Designing a nanobody against a Sphingobacteriales nucleotidyl transferase domain

How can one binder satisfy a site that combines a largely hydrophobic helix face, a polar strand and an arginine-rich loop? Nonpolar surface favors close packing, while polar and charged groups need partners to replace the water they lose. The target here is a polymerase nucleotidyl transferase domain-containing protein from Sphingobacteriales, and the binder is a nanobody (VHH). All structures and effects on binding below come from computation, not experiment.

Target sequence: MLVFNHHGHLIPNTNIKSNLLEFQVEFVDKINTPRRYELFAKYNHYSSSLKAVLNELPLLQWIDGSFVTKKAAPGDIDLVTFIDDRSVNLLGGAIEQFKYPFSMEIYGVDAYLVKTYRREDKKYPLYIGDSMYWMNSFDKTQSGRNGKKLPKGFLEIIY

Starting nanobody: QVKLEESGGGLVQAGGSLRLSCAASGSINSNLVIGWFRQAPGKEREFVADIPLFGTLEYYADSVKGRFTIYRDNYKNTVYLQMNSLKPEDTAVYYCNALDYKTNKSYWGQGTQVTVSS

In silico complex, binder last:
């Protein structure tokens, strides 16, 4: 069960494990605004398209931004998808449509990718570092009027 | 220097459970990823699972997914491996490892024996 603070932010301020049904119910159906249904449709189109080119492998995603708050009309959906380095390499240029800025132009989502590496790969520390970069970005709001960033959680789902 | 102390190993019947603990001390920093490797007799040491000291970004070897759970207690600088549905194939010495991902330096514990009988 998802827990929110007085600002409508998820707690704790880390990656909160969830699922697609809980994501839809809590942030689309319960809040019930035309904007949220529109954004969720874009998210599904993006994720299903990405999953298709990855031969229907499950997608590990972190979902952030005002969409994963109680705000009635969020601006967009921010997300990161974790993809194995070999899959990224096999797709070559075809992967570019799934990364900002083309993810916004084509699918209407602010999406990024993190390449994962096996623990035995010498590049494993790069995957950990990229993951920590996005954790630090997603675990708080953008600066408000006073320059303060407030703690907030974000969703981790498997599409 | 990071020092790692394992505990919680032992003998268990197949289908049983054990929880391993790895207490970290010394020069602890937020760049550490702490986890577990195991080595069965006559085999190469293999990765089991790890978790960074912050966040909940767990990573598992395919052979243990769904049976093992890694988690941490940040207050105690301790990482746990909950091992469920144990199989004889899980019999090994389990080593705690800490990786500083910015320097790529590793630290190792002394190991703890896990034996799963049929």
């Amino acid at each position: 069960m998802l827990v929110f603070n007085h600002h409508g932010h998820l707690i704790p301020n880390t990656n909160i494990k969830s699922n697609l049904l809980e994501f839809q119910v809590e942030f689309v159906d319960k809040i019930n605004t035309p904007r949220r249904y529109e954004l969720f449709a874009k998210y599904n189109h993006y994720s299903s398209s990405l999953k298709a080119v990855l031969n229907e492998l499950p997608l590990l995603q972190w979902i952030d931004g005002s969409f994963v708050t109680k705000k009635a009309a969020p601006g967009d959906i921010d997300l990161v998808t974790f993809i194995d380095d070999r899959s990224v390499n096999l797709l070559g240029g075809a992967i570019e449509q799934f990364k900002y800025p083309f993810s916004m132009e084509i699918y209407g989502v602010d999406a990024y990718l993190v390449k994962t590496y096996r623990r035995e790969d010498k590049k494993y520390p790069l995957y950990i570092g990229d993951s920590m970069y996005w954790m630090n970005s997603f675990d708080k709001t953008q600066s408000g009027r006073n320059g303060k960033k407030l703690p907030k959680g974000f969703l981790e789902i498997i599409y | 220097q990071v020092k790692l102390e394992e505990s919680g190993g032992g003998l268990v019947q197949a289908g049983g459970s054990l929880r391993l603990s790895c207490a970290a001390s010394g020069s602890i920093n937020s760049n550490l990823v702490i986890g577990w490797f195991r080595q069965a007799p006559g085999k190469e040491r293999e990765f089991v699972a790890d978790i960074p000291l912050f966040g909940t970004l767990e990573y598992y070897a395919d052979s243990v997914k769904g049976r093992f759970t890694i988690y941490r207690d940040n207050y105690k600088n301790t990482v746990y491996l909950q091992m469920n549905s144990l199989k004889p194939e899980d019999t090994a010495v389990y080593y705690c490892n800490a990786l500083d991902y910015k320097t790529n330096k590793s630290y190792w514990g002394q190991g703890t024996q896990v034996t799963v009988s049929s």

Numbering runs sequentially along each chain, without an antibody scheme. Substitutions are always in the binder, and each mutant is built on and compared with the running best, initially the starting nanobody.

1. Is N97D positive, negative or null for affinity? Prediction: negative, most likely. Binder N97, in CDR3, hydrogen bonds to target R119, and the mutant has no reliable pose. An acid looks a natural partner for arginine, but binder D50 already pairs with R119, so a second charge in this spot may cost more to bury than it repays.

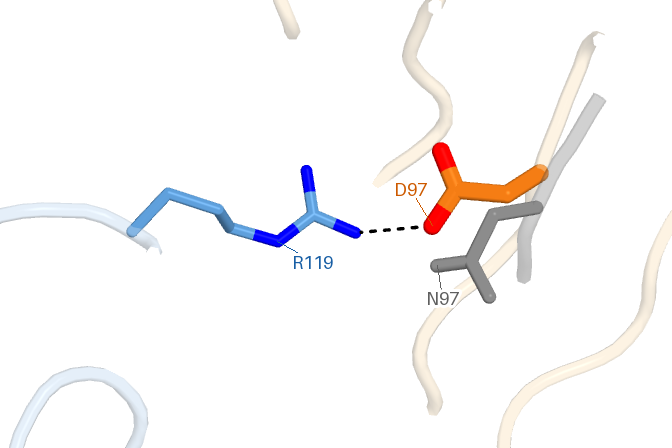
N97D beside target R119, with the old side chain gray, the new one orange and target residues blue. Here and below, any dashes link polar atoms that lie close in one sampled model; some don't hold up in repeat predictions, and the text doesn't count them.

2. If the binder carried T56I+Y101R, would its binding get stronger? Prediction: no, it would weaken greatly. Binder T56, in CDR2, hydrogen bonds to target N15 and K17, while binder Y101, in CDR3, rests against target P125, I128, G129 and M132. The mutant gives up a polar hydroxyl and an aromatic ring together and finds no convincing placement, so neither substitution can yet be blamed.

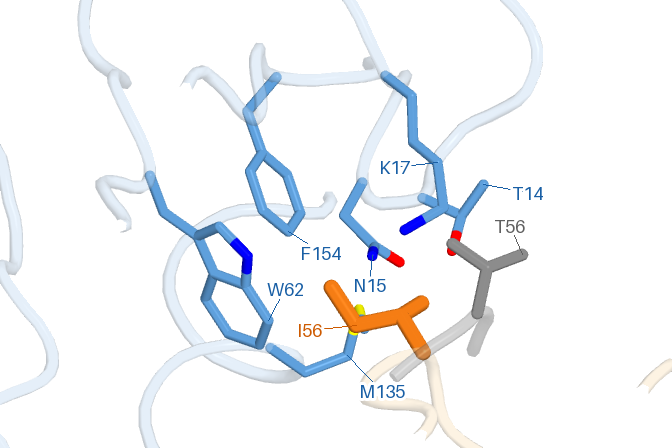
T56I overlaid on the earlier pose, near target N15, K17 and W62.

3. Does the Y101R mutant bind less well than the running best? Prediction: yes, far less well. This substitution alone is enough to leave the pose uncertain. Tyrosine can lie flat over the helix where target G129 leaves room, and a flexible, charged arginine probably makes a poor cover for that nonpolar patch.

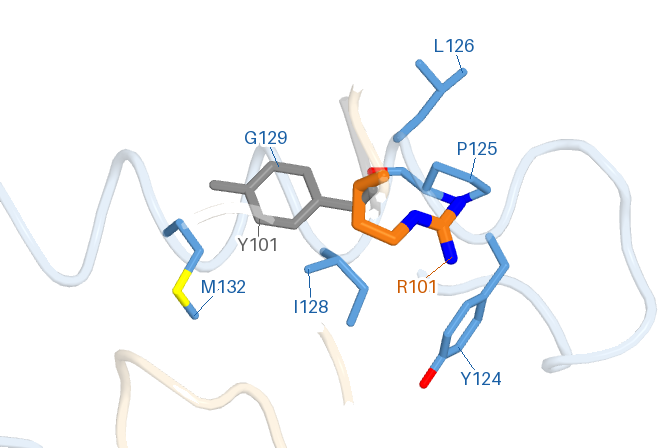
Y101R overlaid on the earlier pose, with target P125, I128, G129 and M132.

4. Could you say whether T56V+Y101H tends to improve or spoil binding? Prediction: it tends to spoil it badly. No dependable pose emerges. Valine keeps the shape of binder T56 without its hydroxyl, and histidine offers the target helix a smaller, more polar ring than Y101 does. Either change could be responsible.

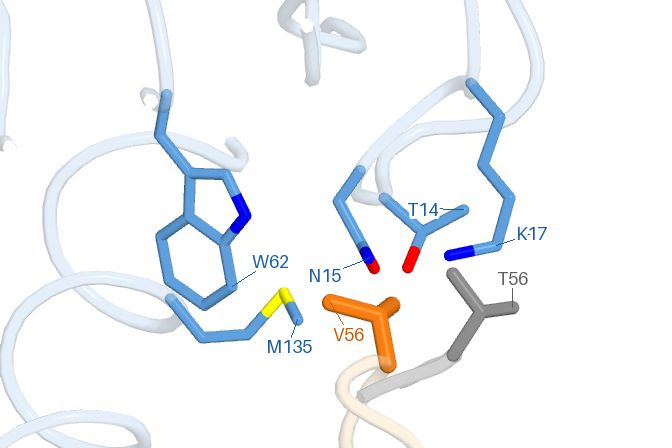
T56V overlaid on the earlier pose, near target T14, N15 and K17.

5. Is D50V likely to make the binder stickier toward the target? Prediction: no, likely much less sticky. Binder D50, in CDR2, forms a salt bridge with target R119 and both hydrogen bonds to and leans on target Y124. Valine can supply neither polar interaction, which plausibly explains why the complex cannot be modelled with confidence.

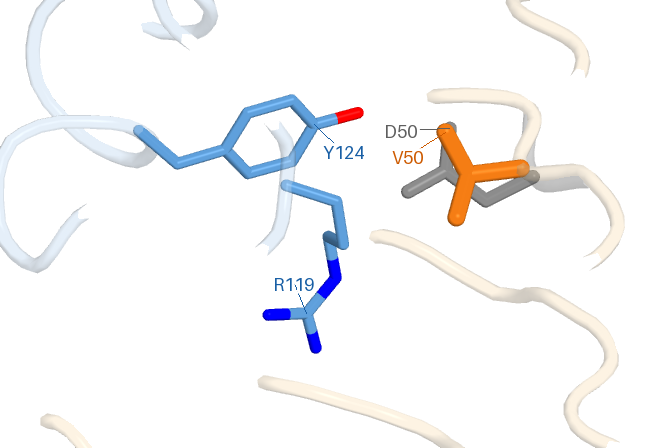
D50V overlaid on the earlier pose, with target R119 and Y124.

6. How would you rate L57F+N104G for affinity? Prediction: strongly negative, most likely. Binder L57, in CDR2, sits against target Y127, whereas binder N104, in CDR3, only grazes target P125. The mutant has no trustworthy pose. Phenylalanine may crowd the space that leucine fills, or glycine may loosen CDR3; the pair leaves this unresolved.

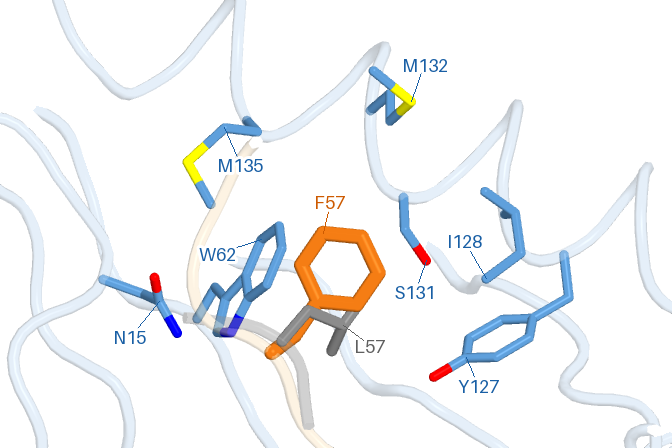
L57F among target W62, Y127, I128 and S131.

7. Would binding get stronger with D50I+Y101N? Prediction: no, it would become much weaker. Isoleucine removes the binder's salt bridge to target R119, and asparagine replaces the broad ring on the target helix with a small amide. The placement is again unreliable, consistent with earlier changes at both positions, though their separate shares are unknown.

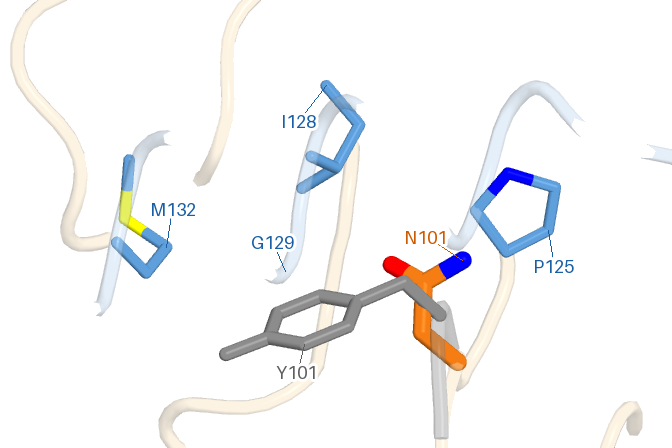
Y101N overlaid on the earlier pose, with target P125, I128, G129 and M132.

8. Does the T56N mutant bind less well than the running best? Prediction: no, it binds better. Binder N56 keeps the hydrogen bonds with target N15 that involve either residue's backbone, but lacks threonine's further bond to N15 and its backbone bond to target K17. An amide is a reasonable match for this polar strand, although the contacts do not explain the gain. T56N joins the running best.

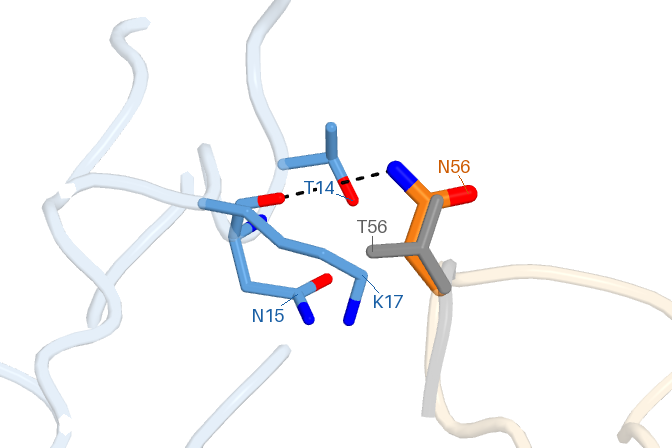
T56N beside target T14, N15 and K17.

9. Does V33S tend to improve or spoil binding? Prediction: it tends to spoil it severely. Binder V33, in CDR1, nestles against target I128, and with serine there the pose becomes doubtful. The smaller, polar side chain probably leaves a gap beside a hydrophobic neighbor that offers its hydroxyl nothing.

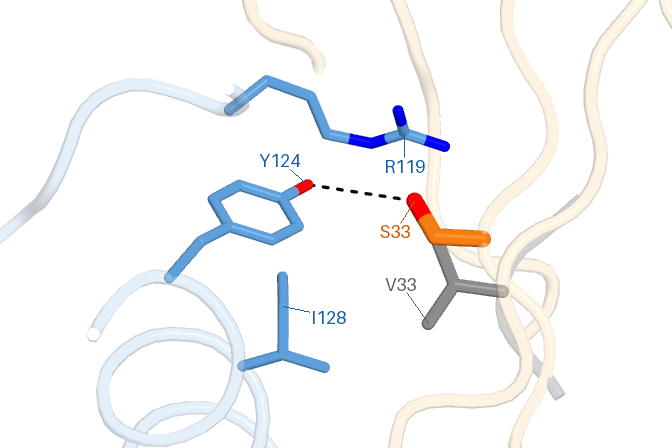
V33S with target R119, Y124 and I128.

10. Is I28V+S106E likely to make the binder stickier? Prediction: yes, likely stickier. Binder position 28, in CDR1, has no lasting target contact with either side chain. In CDR3, S106 only brushes target R119, whereas the longer, acidic E106 forms a salt bridge with it. Binder F54 also gains packing on target M135, and binder N104 on target P125. The salt bridge is the most plausible cause, but it is not tested alone, and both substitutions are carried forward.

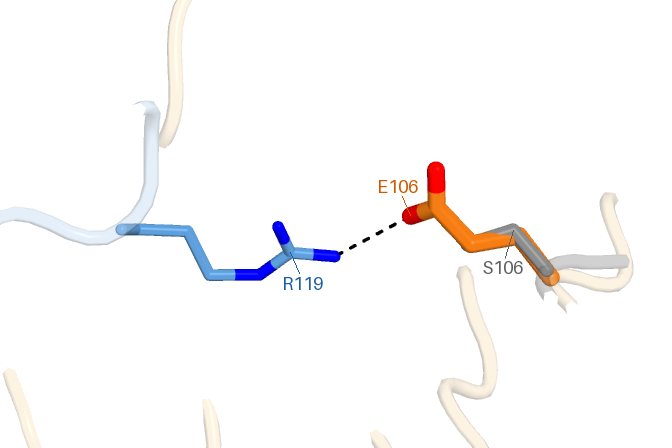
S106E beside target R119.

11. On this running best, is Y101R positive, negative or null for affinity? Prediction: very negative, most likely. The binder loses its ring against target P125, I128, G129 and M132, and once more has no credible pose. The improvements elsewhere apparently cannot make up for that packing.

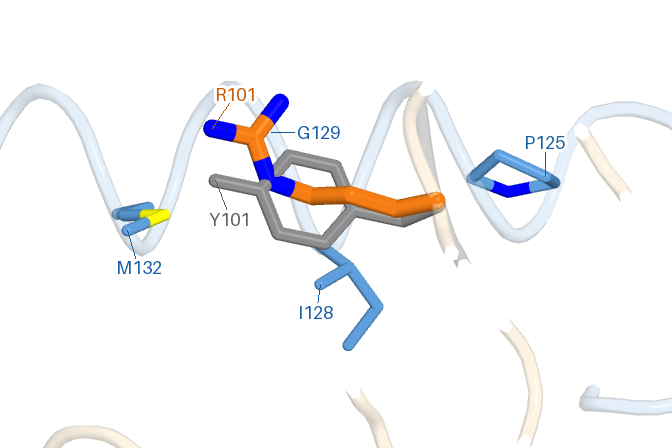
Y101R with target P125, I128, G129 and M132.

12. If the binder carried N56T, would its binding get stronger? Prediction: no, it would weaken instead. The restored threonine hydrogen bonds to target N15 but misses the backbone-mediated bonds of asparagine, and binder P52 loses its packing on target M132. Asparagine is thus preferred in both backgrounds, perhaps because it seats CDR2 better, and it stays.

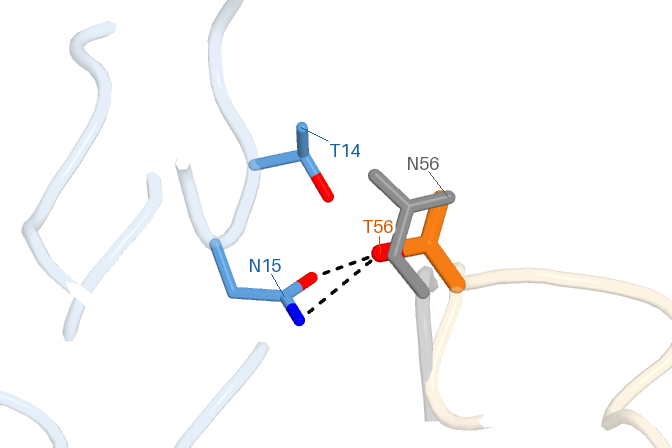
N56T beside target T14 and N15.

13. Does the G55A mutant bind less well than the running best? Prediction: no, it binds better. Binder G55, in CDR2, lightly touches target T14, N15 and M135, and alanine adds only a faint contact with target W62. The larger changes are nearby: binder F54 gains packing on target I128 and S131, and binder N56 gains a backbone bond to target K17. Binder P52 and N104 lose their packing on target M132 and P125, respectively. The methyl group may help by settling the loop's shape, and G55A is kept.

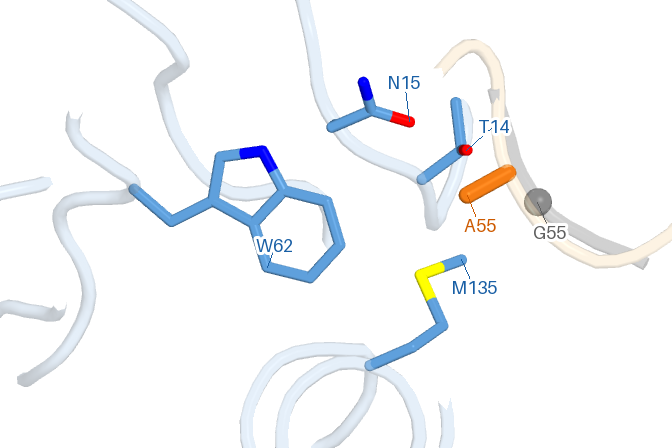
G55A among target T14, N15, W62 and M135.

14. Would you expect L99R to improve or spoil binding? Prediction: it tends to spoil it greatly. Binder L99, in CDR3, lies against target Y124. Arginine instead packs on target L126 and forms a salt bridge with target D130, but in a different binding pose. A new ion pair is evidently no guarantee of a gain, and the original arrangement probably needs a nonpolar side chain here.

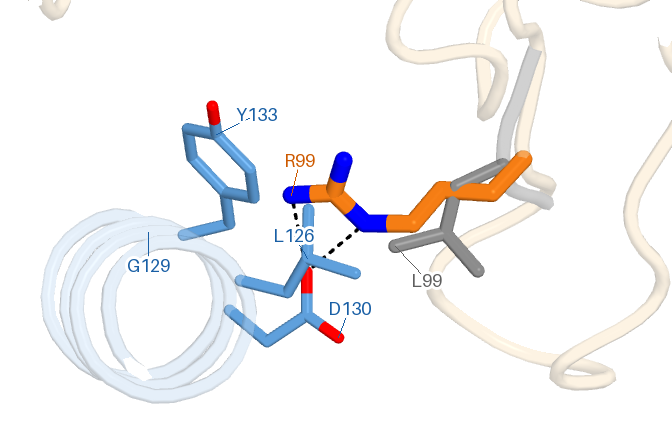
L99R with target L126, G129, D130 and Y133, the old binder overlaid on the new pose.

15. Is F54L+N97L likely to make the binder stickier? Prediction: no, likely less sticky. Binder F54, in CDR2, spreads across target I128, S131, M132 and M135, while leucine only skims T14, M132 and M135. Binder L97 cannot make asparagine's hydrogen bond to target R119. Binder P52 and A55 gain packing on target M132, and binder Y59 bonds to the backbone of target Y117, but this seems insufficient. Either substitution, or both, may account for the decline.

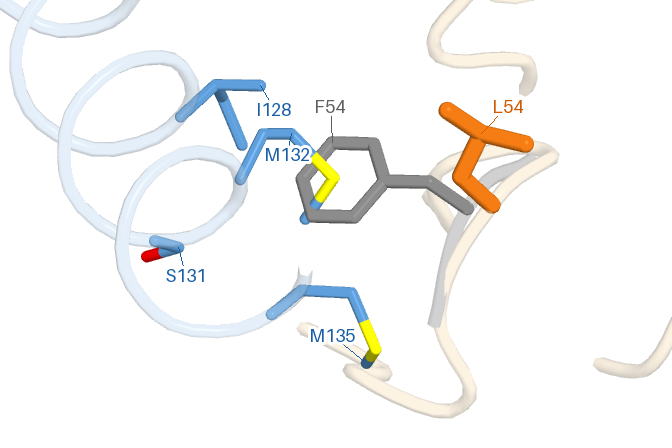
F54L with target I128, S131, M132 and M135.

16. How does N31S+Y59F rate for affinity? Prediction: null, most likely. Binder N31, in CDR1, has only a glancing contact with target M132, and serine has no consistent one. In CDR2, binder Y59 packs against target R119 in the running best, while F59 packs against target Y124. Keeping an aromatic ring may be enough here, though offsetting effects are possible. The running best is unchanged.

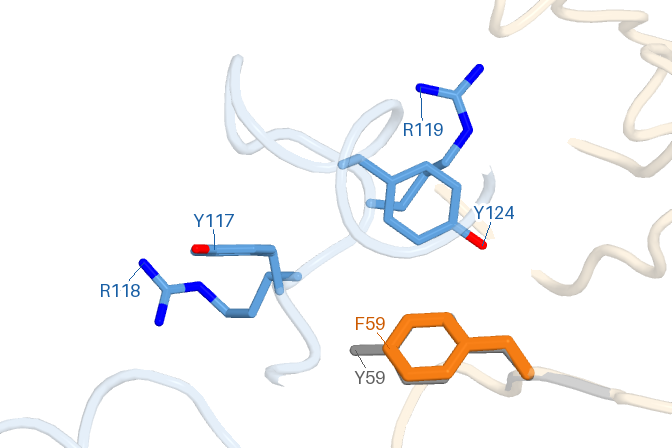
Y59F with target Y117, R118, R119 and Y124.

The best design overall comes from mutant 13 and carries I28V+G55A+T56N+S106E. It is predicted to bind far better than the starting nanobody, with a confidently modelled interface.

Final sequence: QVKLEESGGGLVQAGGSLRLSCAASGSVNSNLVIGWFRQAPGKEREFVADIPLFANLEYYADSVKGRFTIYRDNYKNTVYLQMNSLKPEDTAVYYCNALDYKTNKEYWGQGTQVTVSS

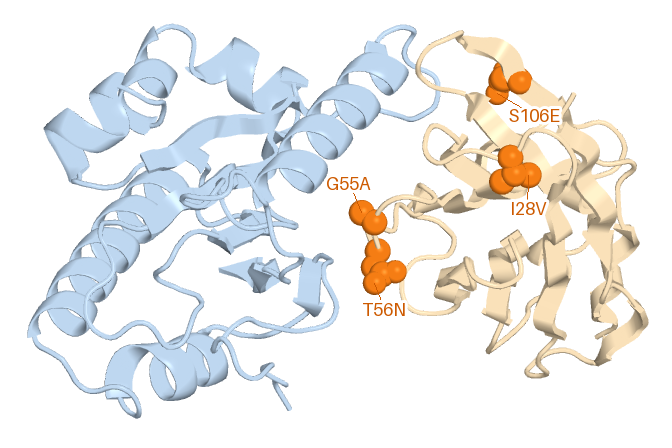
The whole final complex, with the target pale blue, the binder pale orange and side chains that differ from the start as orange spheres.

What does this target want from a binder? Around target R119, the predictions favor acids at binder positions 50 and 106 and a neutral amide at 97, with framework F37 and F47 and an aromatic residue at 59 providing packing. Along the target helix from Y124 to M135, they favor large rings at binder Y101 and probably F54, and aliphatic side chains at V33, L99 and probably L57. Near the target strand, they favor binder A55 followed by N56, which bonds through its backbone to target N15 and K17; binder E58 also pairs with K17, though it is never varied.

The predictions argue against charged or small polar residues on the helix face, against replacing binder D50 with a hydrophobic residue, and against assuming that any acid near target R119 will help.